A minibinder against a halobacterial blue copper protein

The surface that the binder covered was made mostly of loops, with a little helix. It offered a nonpolar patch of proline, phenylalanine, leucine and alanine side chains, together with a histidine, two glutamates and exposed backbone. The target was a blue (type 1) copper domain-containing protein from Halobacteria, and the binder was a helical miniprotein of 69 residues.

Target sequence: MSSDTHSRRSVLRQSGIGVAGGMSVLAGCLGGLSGSSGPTVTMTGDLRFDPAEVTIESGETVTWENESGAPHTASAYEESLPEDAAYFASGGYESEQAVRQSTSARGFLERGDTYQYTFEVTGTYRYFCLPHEENGMIGAIVVE

Starting binder: DAIAEVRRLLRERLEEVLRRLDESAERGKIPPSDAVFAHMTVYQMRERGNYDGLTRADAERFLRIVERL

Predicted starting complex, target first:
């Protein structure tokens, strides 16, 4: 169980690519420059994604931030993904099965941790918090 | 109060609970998701001393898991 990837590094404020066109010298690479900023979804102590549904344009980056003391995850429902969309999950899991079969805390965000993902393929992405799915902690990103 | 009960249990018997969780998970006696959830609960108590964010729903789930160990 390594938390070495996405939880605490500001480097993860990247855009989907944008860096090649980065007008600021490496400011984007070093400062976590996003090619397109997007909304923040808060993960709450009431076991919810807030807002539960967000609409963004293709190429925008969503940031999930856990404001509560309860650990949370964000993992896509794989079978509902738009055609050709890649799987996304905090912790970098490559499939919903991997998320659900994991015995690791890798995807968990603690208070103050963030997870970012840049959405390119249009469509609706439904996702859930693994420990709190049974409590209704489910959200959606609508990419237009 | 389920929150108080979890805190008392882990304050008093943390190592025993952790050992039983590990044993049950290794034997396949509890679902992987329950094992991860329960370990995270123990971790938060151990590392943070109190797990201030423990909700009633999570406390109740934790107690159900422990009762089956």
């Amino acid at each position: 169980m390594s938390s070495d990837t996405h939880s605490r590094r500001s480097v993860l404020r990247q855009s989907g690519i944008g860096v090649a066109g980065g007008m600021s010298v490496l400011a984007g690479c070093l400062g976590g420059l996003s090619g397109s900023s997007g909304p923040t979804v808060t993960m709450t102590g009431d076991l919810r994604f807030d807002p539960a549904e967000v609409t963004i344009e293709s190429g925008e980056t969503v940031t999930w931030e856990n404001e509560s003391g309860a650990p949370h995850t964000a993992s896509a429902y794989e079978e509902s993904l738009p055609e050709d969309a890649a799987y996304f999950a905090s912790g970098g899991y490559e499939s919903e099965q991997a998320v659900r079969q994991s015995t690791s805390a890798r995807g968990f965000l603690e208070r103050g941790d963030t997870y970012q993902y840049t959405f390119e393929v249009t469509g609706t992405y439904r996702y859930f918090c693994l420990p709190h799915e049974e409590n209704g902690m489910i959200g959606a990103i609508v990419v237009e | 109060d389920a929150i108080a009960e979890v805190r008392r249990l882990l304050r008093e018997r943390l190592e025993e609970v952790l050992r039983r969780l590990d044993e049950s998970a290794e034997r396949g006696k509890i679902p992987p998701s329950d094992a991860v959830f329960a370990h995270m609960t123990v971790y938060q108590m151990r590392e943070r001393g109190n797990y201030d964010g423990l909700t009633r729903a999570d406390a109740e789930r934790f107690l159900r898991i422990v009762e089956r160990l």

Nothing was measured in a laboratory; the structures and the effect of each mutation were all computed. Each mutant was made from, and compared with, the best binder so far, called the baseline.

The first mutation, R61N, replaced an arginine in the binder's third helix that hydrogen-bonded to the backbone of the target's Pro131. Predicted binding was weaker, and the mutant could not be placed reliably on the target. Asparagine was probably too short to reach that backbone.

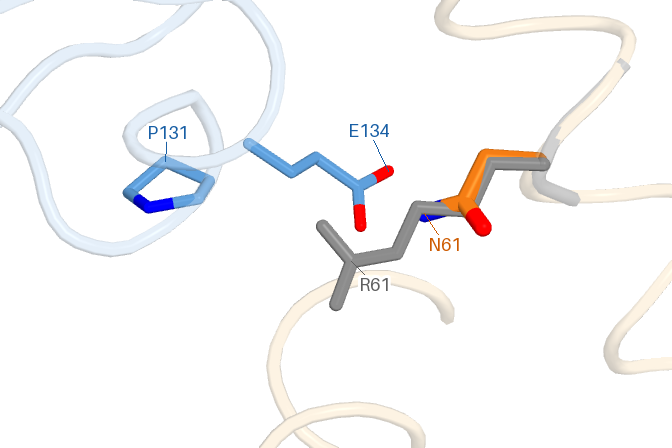
R61N overlaid on the baseline pose near target Pro131 and Glu134, with the old side chain gray, the new one orange and target residues blue. The close-ups each come from a single predicted structure, whose polar contacts are dashed; the description keeps to bonds found in a majority of the models.

F37M+M40I altered the second helix, where Phe37 lay against the target's Pro131 and Met40 against its Pro71, Ala105 and Phe108. The pair was predicted to be advantageous and entered the baseline. Met37 spanned both prolines, while Ile40 kept Pro71 and Phe108. Elsewhere, binder Ser33 gained target Leu130 and binder Val36 took over Ala105. The binder's Gln44 and Tyr51 left Pro71, the former hydrogen-bonding to the backbone of target Gly69. The helix seemed to fit the nonpolar patch better, though neither mutation could be credited alone.

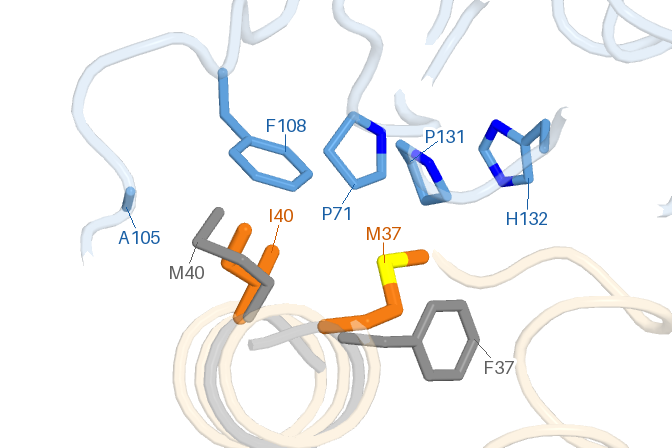
F37M+M40I with target Pro71, Ala105, Phe108, Pro131 and His132.

M37Y put an aromatic ring in place of the methionine spanning the target's Pro71 and Pro131. By the model, this mutant was less likely to bind. It sat differently, and Tyr37 found no lasting partner, suggesting that a flexible chain suited the space between the prolines better than a rigid phenol.

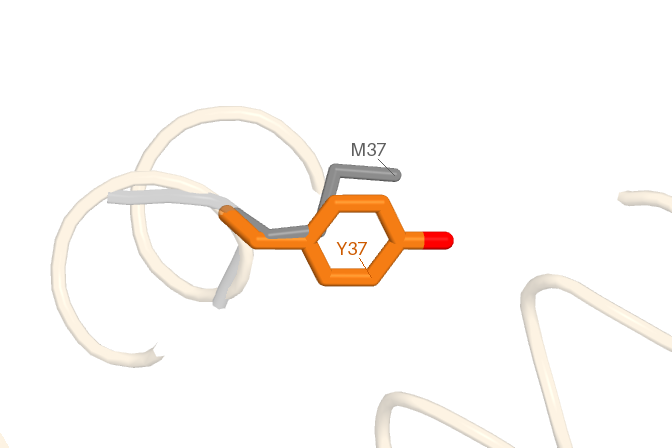
M37Y, with the baseline overlaid on the mutant's pose.

G53H+R61K changed binder Gly53, a loop residue that grazed the target's Gly69 and Ala70, and Arg61, which rested on target Pro131 and bonded to its backbone. The pair was predicted to be tolerated, without gain, and the baseline stood. His53 stayed as marginal as the glycine. Lys61 kept the backbone bond and formed a salt bridge with target Glu134, so another long, positive side chain could apparently serve here.

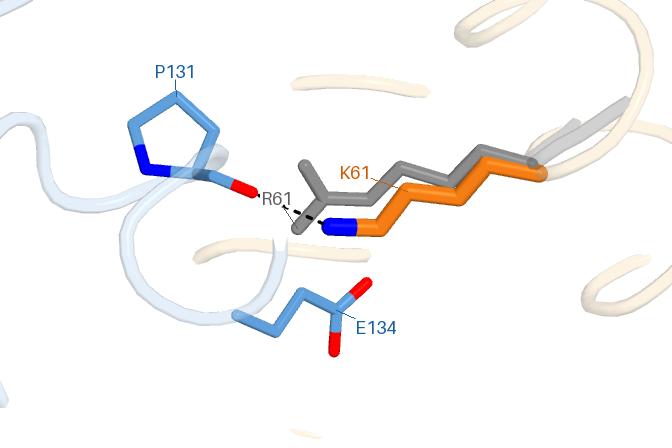
R61K near target Pro131 and Glu134, with the baseline overlaid on the mutant's pose.

P32L exchanged a second-helix proline that leaned on the target's Gln101. The predicted effect was strongly negative, and no dependable binding arrangement emerged. Proline may have fixed the local backbone shape, or leucine may have been too large for the site.

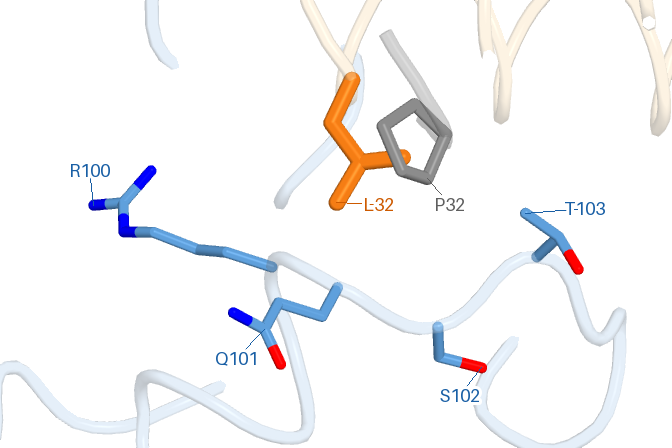
P32L with target Arg100, Gln101, Ser102 and Thr103.

A57M enlarged a third-helix alanine that only brushed the target's Leu47 and Asn135. Predicted binding weakened. Met57 did reach Leu47, but the binder's Gln44 lost its bond to target Gly69. The added bulk perhaps nudged the binder, gaining one contact at the expense of another.

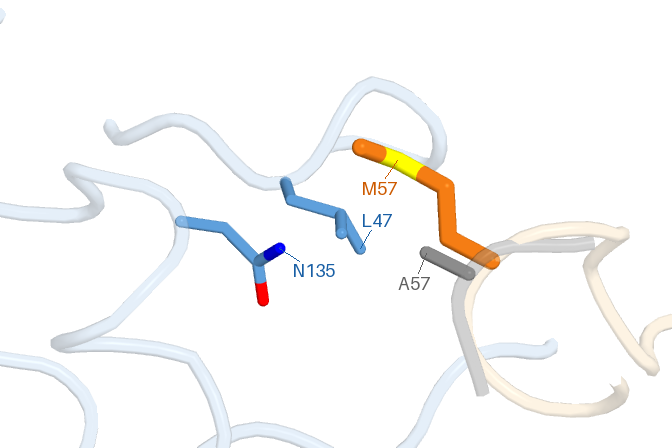
A57M beside target Leu47 and Asn135.

I40V trimmed one carbon from the binder residue lying against the target's Pro71 and Phe108. The mutation was predicted to be damaging. Val40 kept both partners and binder Tyr51 gained a bond to the backbone of target Gly69, but binder Val36 lost target Ala105. Valine probably filled the patch less completely.

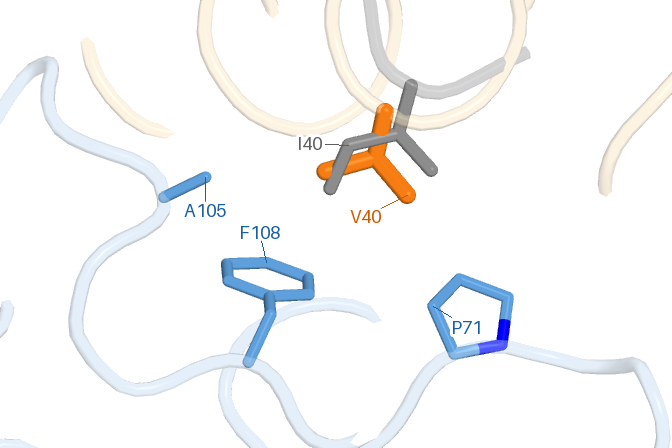
I40V with target Pro71, Ala105 and Phe108.

D58A+R61E changed two third-helix residues: Asp58, which touched and hydrogen-bonded to the target's His132, and Arg61, which did the same with its Pro131. The model made this mutant less likely to bind. The binder shifted, and neither new residue held a contact. Alanine could not supply the side-chain bond, and glutamate may have been repelled by target Glu134, but the two effects were not separable.

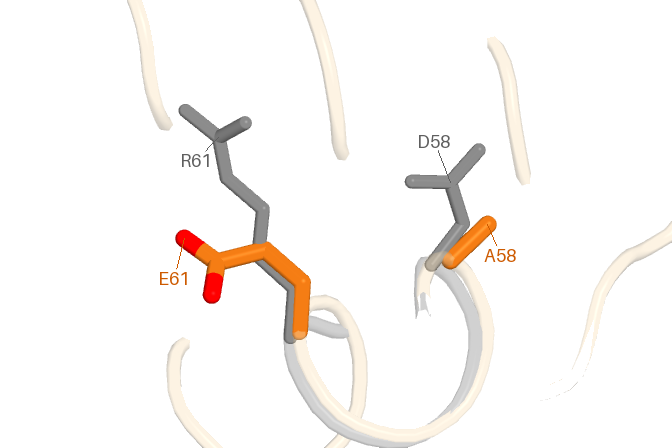
D58A+R61E, with the baseline overlaid on the mutant's pose.

Q44R replaced the second-helix glutamine bonded to the backbone of target Gly69. Predicted binding was stronger, and the mutation was carried forward. Arg44 formed a salt bridge with the target's Glu110, while binder Arg61 gained one with target Glu134. Arginine's length and charge likely suited this acidic edge of the site.

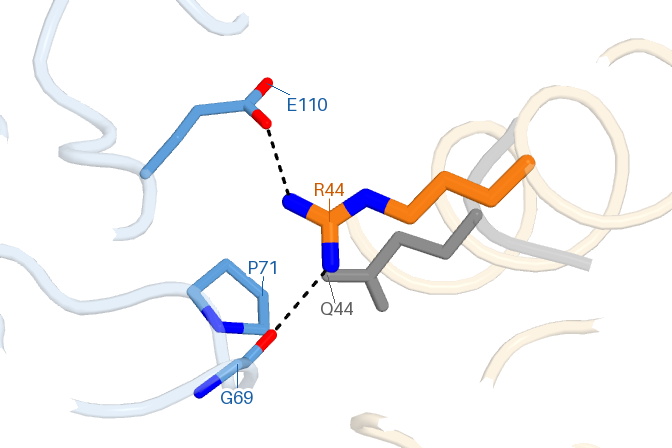
Q44R with target Gly69, Pro71 and Glu110.

R64S substituted serine for a third-helix arginine that was salt-bridged to the target's Glu134. Predicted binding was far weaker, and the binder's placement became uncertain. Serine had neither the charge nor the reach, and the binder's Arg61 apparently could not compensate.

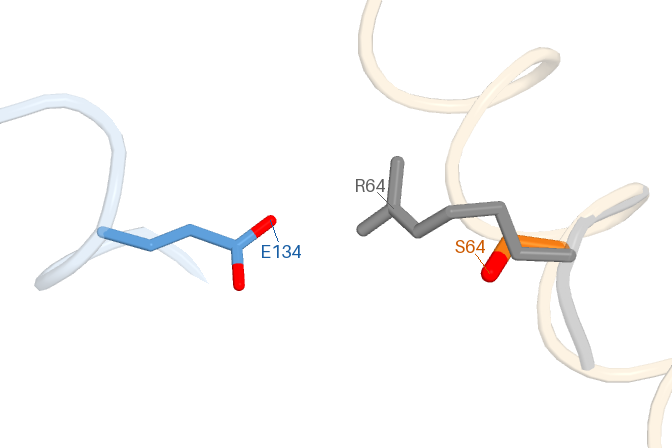
R64S overlaid on the baseline pose beside target Glu134.

Y51D+D58N altered binder Tyr51, a loop residue that skimmed the target's Gly69 and Pro71, and binder Asp58, the partner of target His132. The predicted effect was negative. The binder took up another position, with neither new residue steadily engaged. The histidine may have preferred a carboxylate to an amide, although the new charge in the loop could also have been responsible.

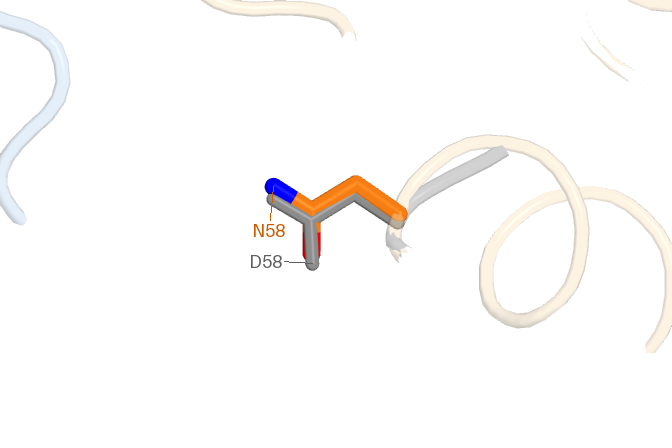
D58N, with the baseline overlaid on the mutant's pose.

A35Y changed a second-helix alanine that had no regular contact with the target. By the model, the mutant was much less likely to bind, and it gave no trustworthy complex. No lost contact of the alanine explained this; the ring may have crowded target Thr103 or disturbed the binder's own fold.

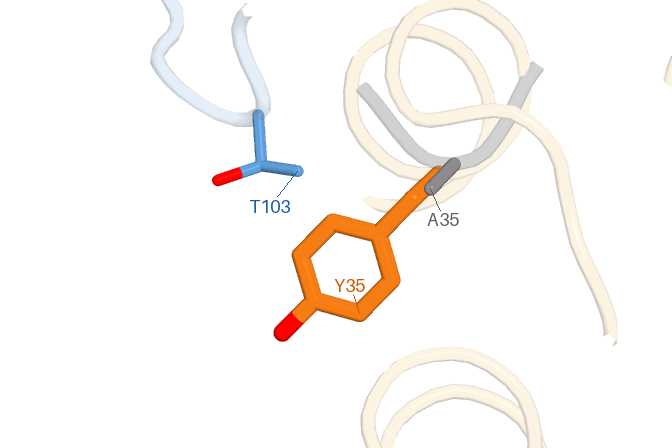
A35Y overlaid on the baseline pose near target Thr103.

R44E+R61Y replaced two binder arginines, the first paired with target Glu110 and the second with target Pro131 and Glu134. The combination was predicted to be severely damaging, and left the binding geometry unresolved. Glu44 would have faced a like charge and Tyr61 could form no salt bridge, so either might have contributed.

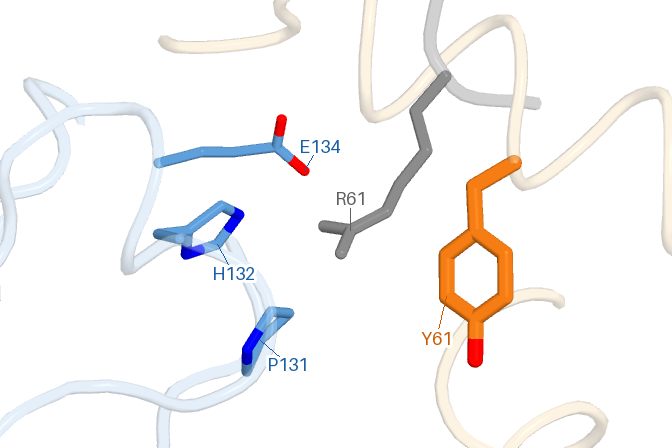
R61Y with target Pro131, His132 and Glu134.

T55P+I65T changed binder Thr55, a loop residue in faint contact with the target's Gly45, Leu47 and Ala70, and Ile65, a third-helix residue with no steady target partner. The predicted effect was positive, and both mutations joined the baseline. Pro55 settled against Leu47 and Ala70, while Thr65 stayed unengaged. Nonpolar packing and a stiffer loop offered a plausible explanation, but neither mutation was tested alone.

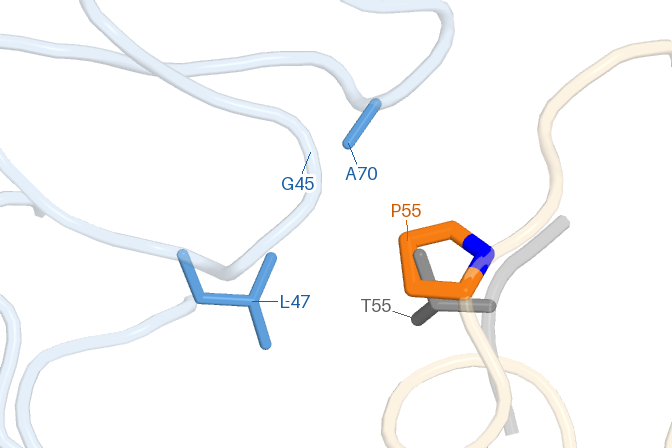
T55P with target Gly45, Leu47 and Ala70.

R61Y+R64K exchanged the third-helix arginines that held the target's Pro131 and Glu134, respectively. Predicted binding fell sharply, and no convincing placement was found. Lysine preserved the charge at position 64, which cast suspicion on Tyr61, though arginine's particular shape may have mattered at both positions.

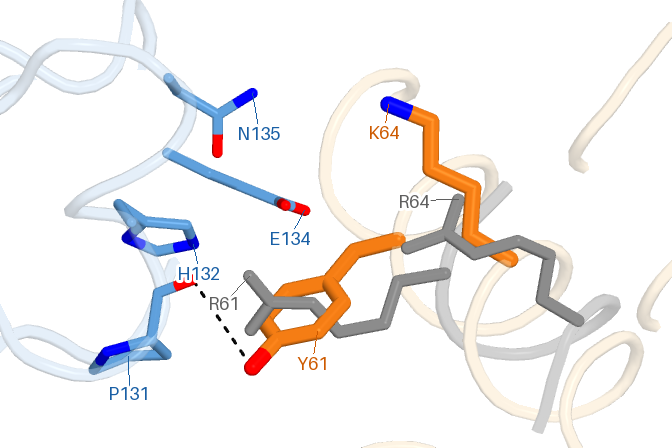
R61Y+R64K with target Pro131, His132, Glu134 and Asn135.

S33V replaced a second-helix serine that rested on the target's Leu130. This mutant was more likely to bind, by the model, and became the baseline. Val33 kept Leu130 and also reached target Pro131. Its methyl groups presumably matched these nonpolar neighbours better than a hydroxyl had.

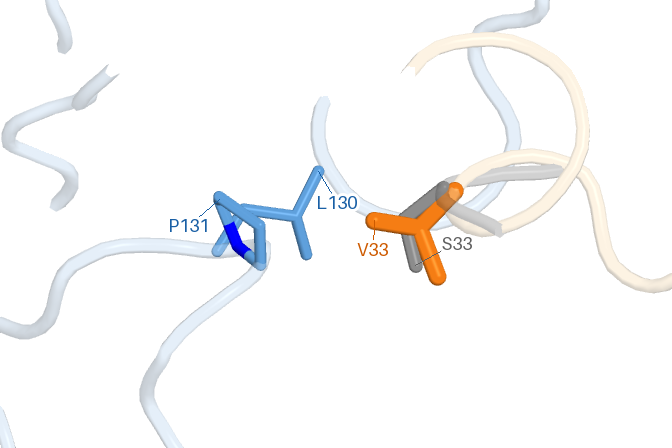
S33V beside target Leu130 and Pro131.

M37N placed an amide where the binder's methionine now touched the target's Pro71, Phe108 and Pro131. The mutation was predicted to be highly damaging. The binder moved, and Asn37 made no persistent contact. A short, polar side chain was probably unable to cover this nonpolar surface.

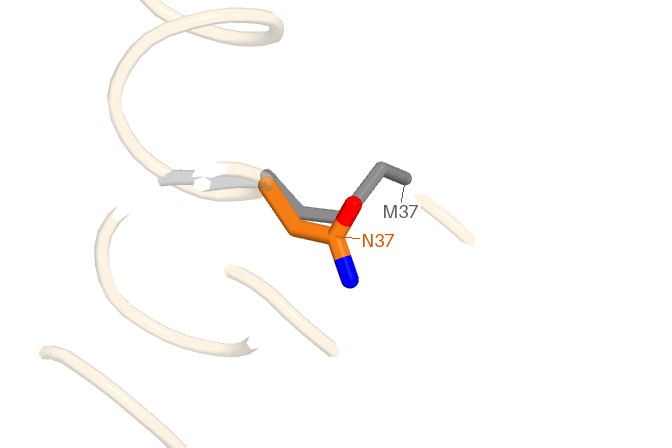
M37N, with the baseline overlaid on the mutant's pose.

The best design overall carried S33V+F37M+M40I+Q44R+T55P+I65T. By the model, it was far more likely to bind than the starting binder, and its interface was predicted with confidence.

Final binder: DAIAEVRRLLRERLEEVLRRLDESAERGKIPPVDAVMAHITVYRMRERGNYDGLPRADAERFLRTVERL

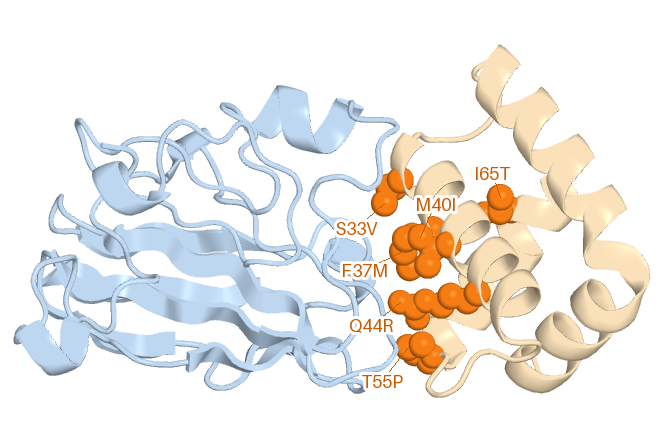
The final complex, with the target pale blue, the binder pale orange and the side chains that differ from the start as orange spheres.

The predictions favored a nonpolar face on the binder's second helix: Val33 on target Leu130 and Pro131, Val36 on target Thr103 to Ala105 and Phe108, a flexible Met37 across target Pro71, Phe108 and Pro131, and Ile40 on Pro71 and Phe108. Binder prolines flanked this face, Pro32 against target Gln101 and Pro55 against target Leu47 and Ala70.

Around that core they favored complementary polar groups: binder Arg44 for target Glu110 and the Gly69 backbone, binder Asp58 for target His132, binder Arg64 for target Glu134, and a long, positive residue at binder position 61 for Glu134 and the Pro131 backbone. In the binder, they disfavored tyrosine or asparagine at 37, the smaller valine at 40, leucine at 32, short neutral residues at 61 or 64, and added bulk at 35 or 57, even though those two alanines made little or no contact with the target.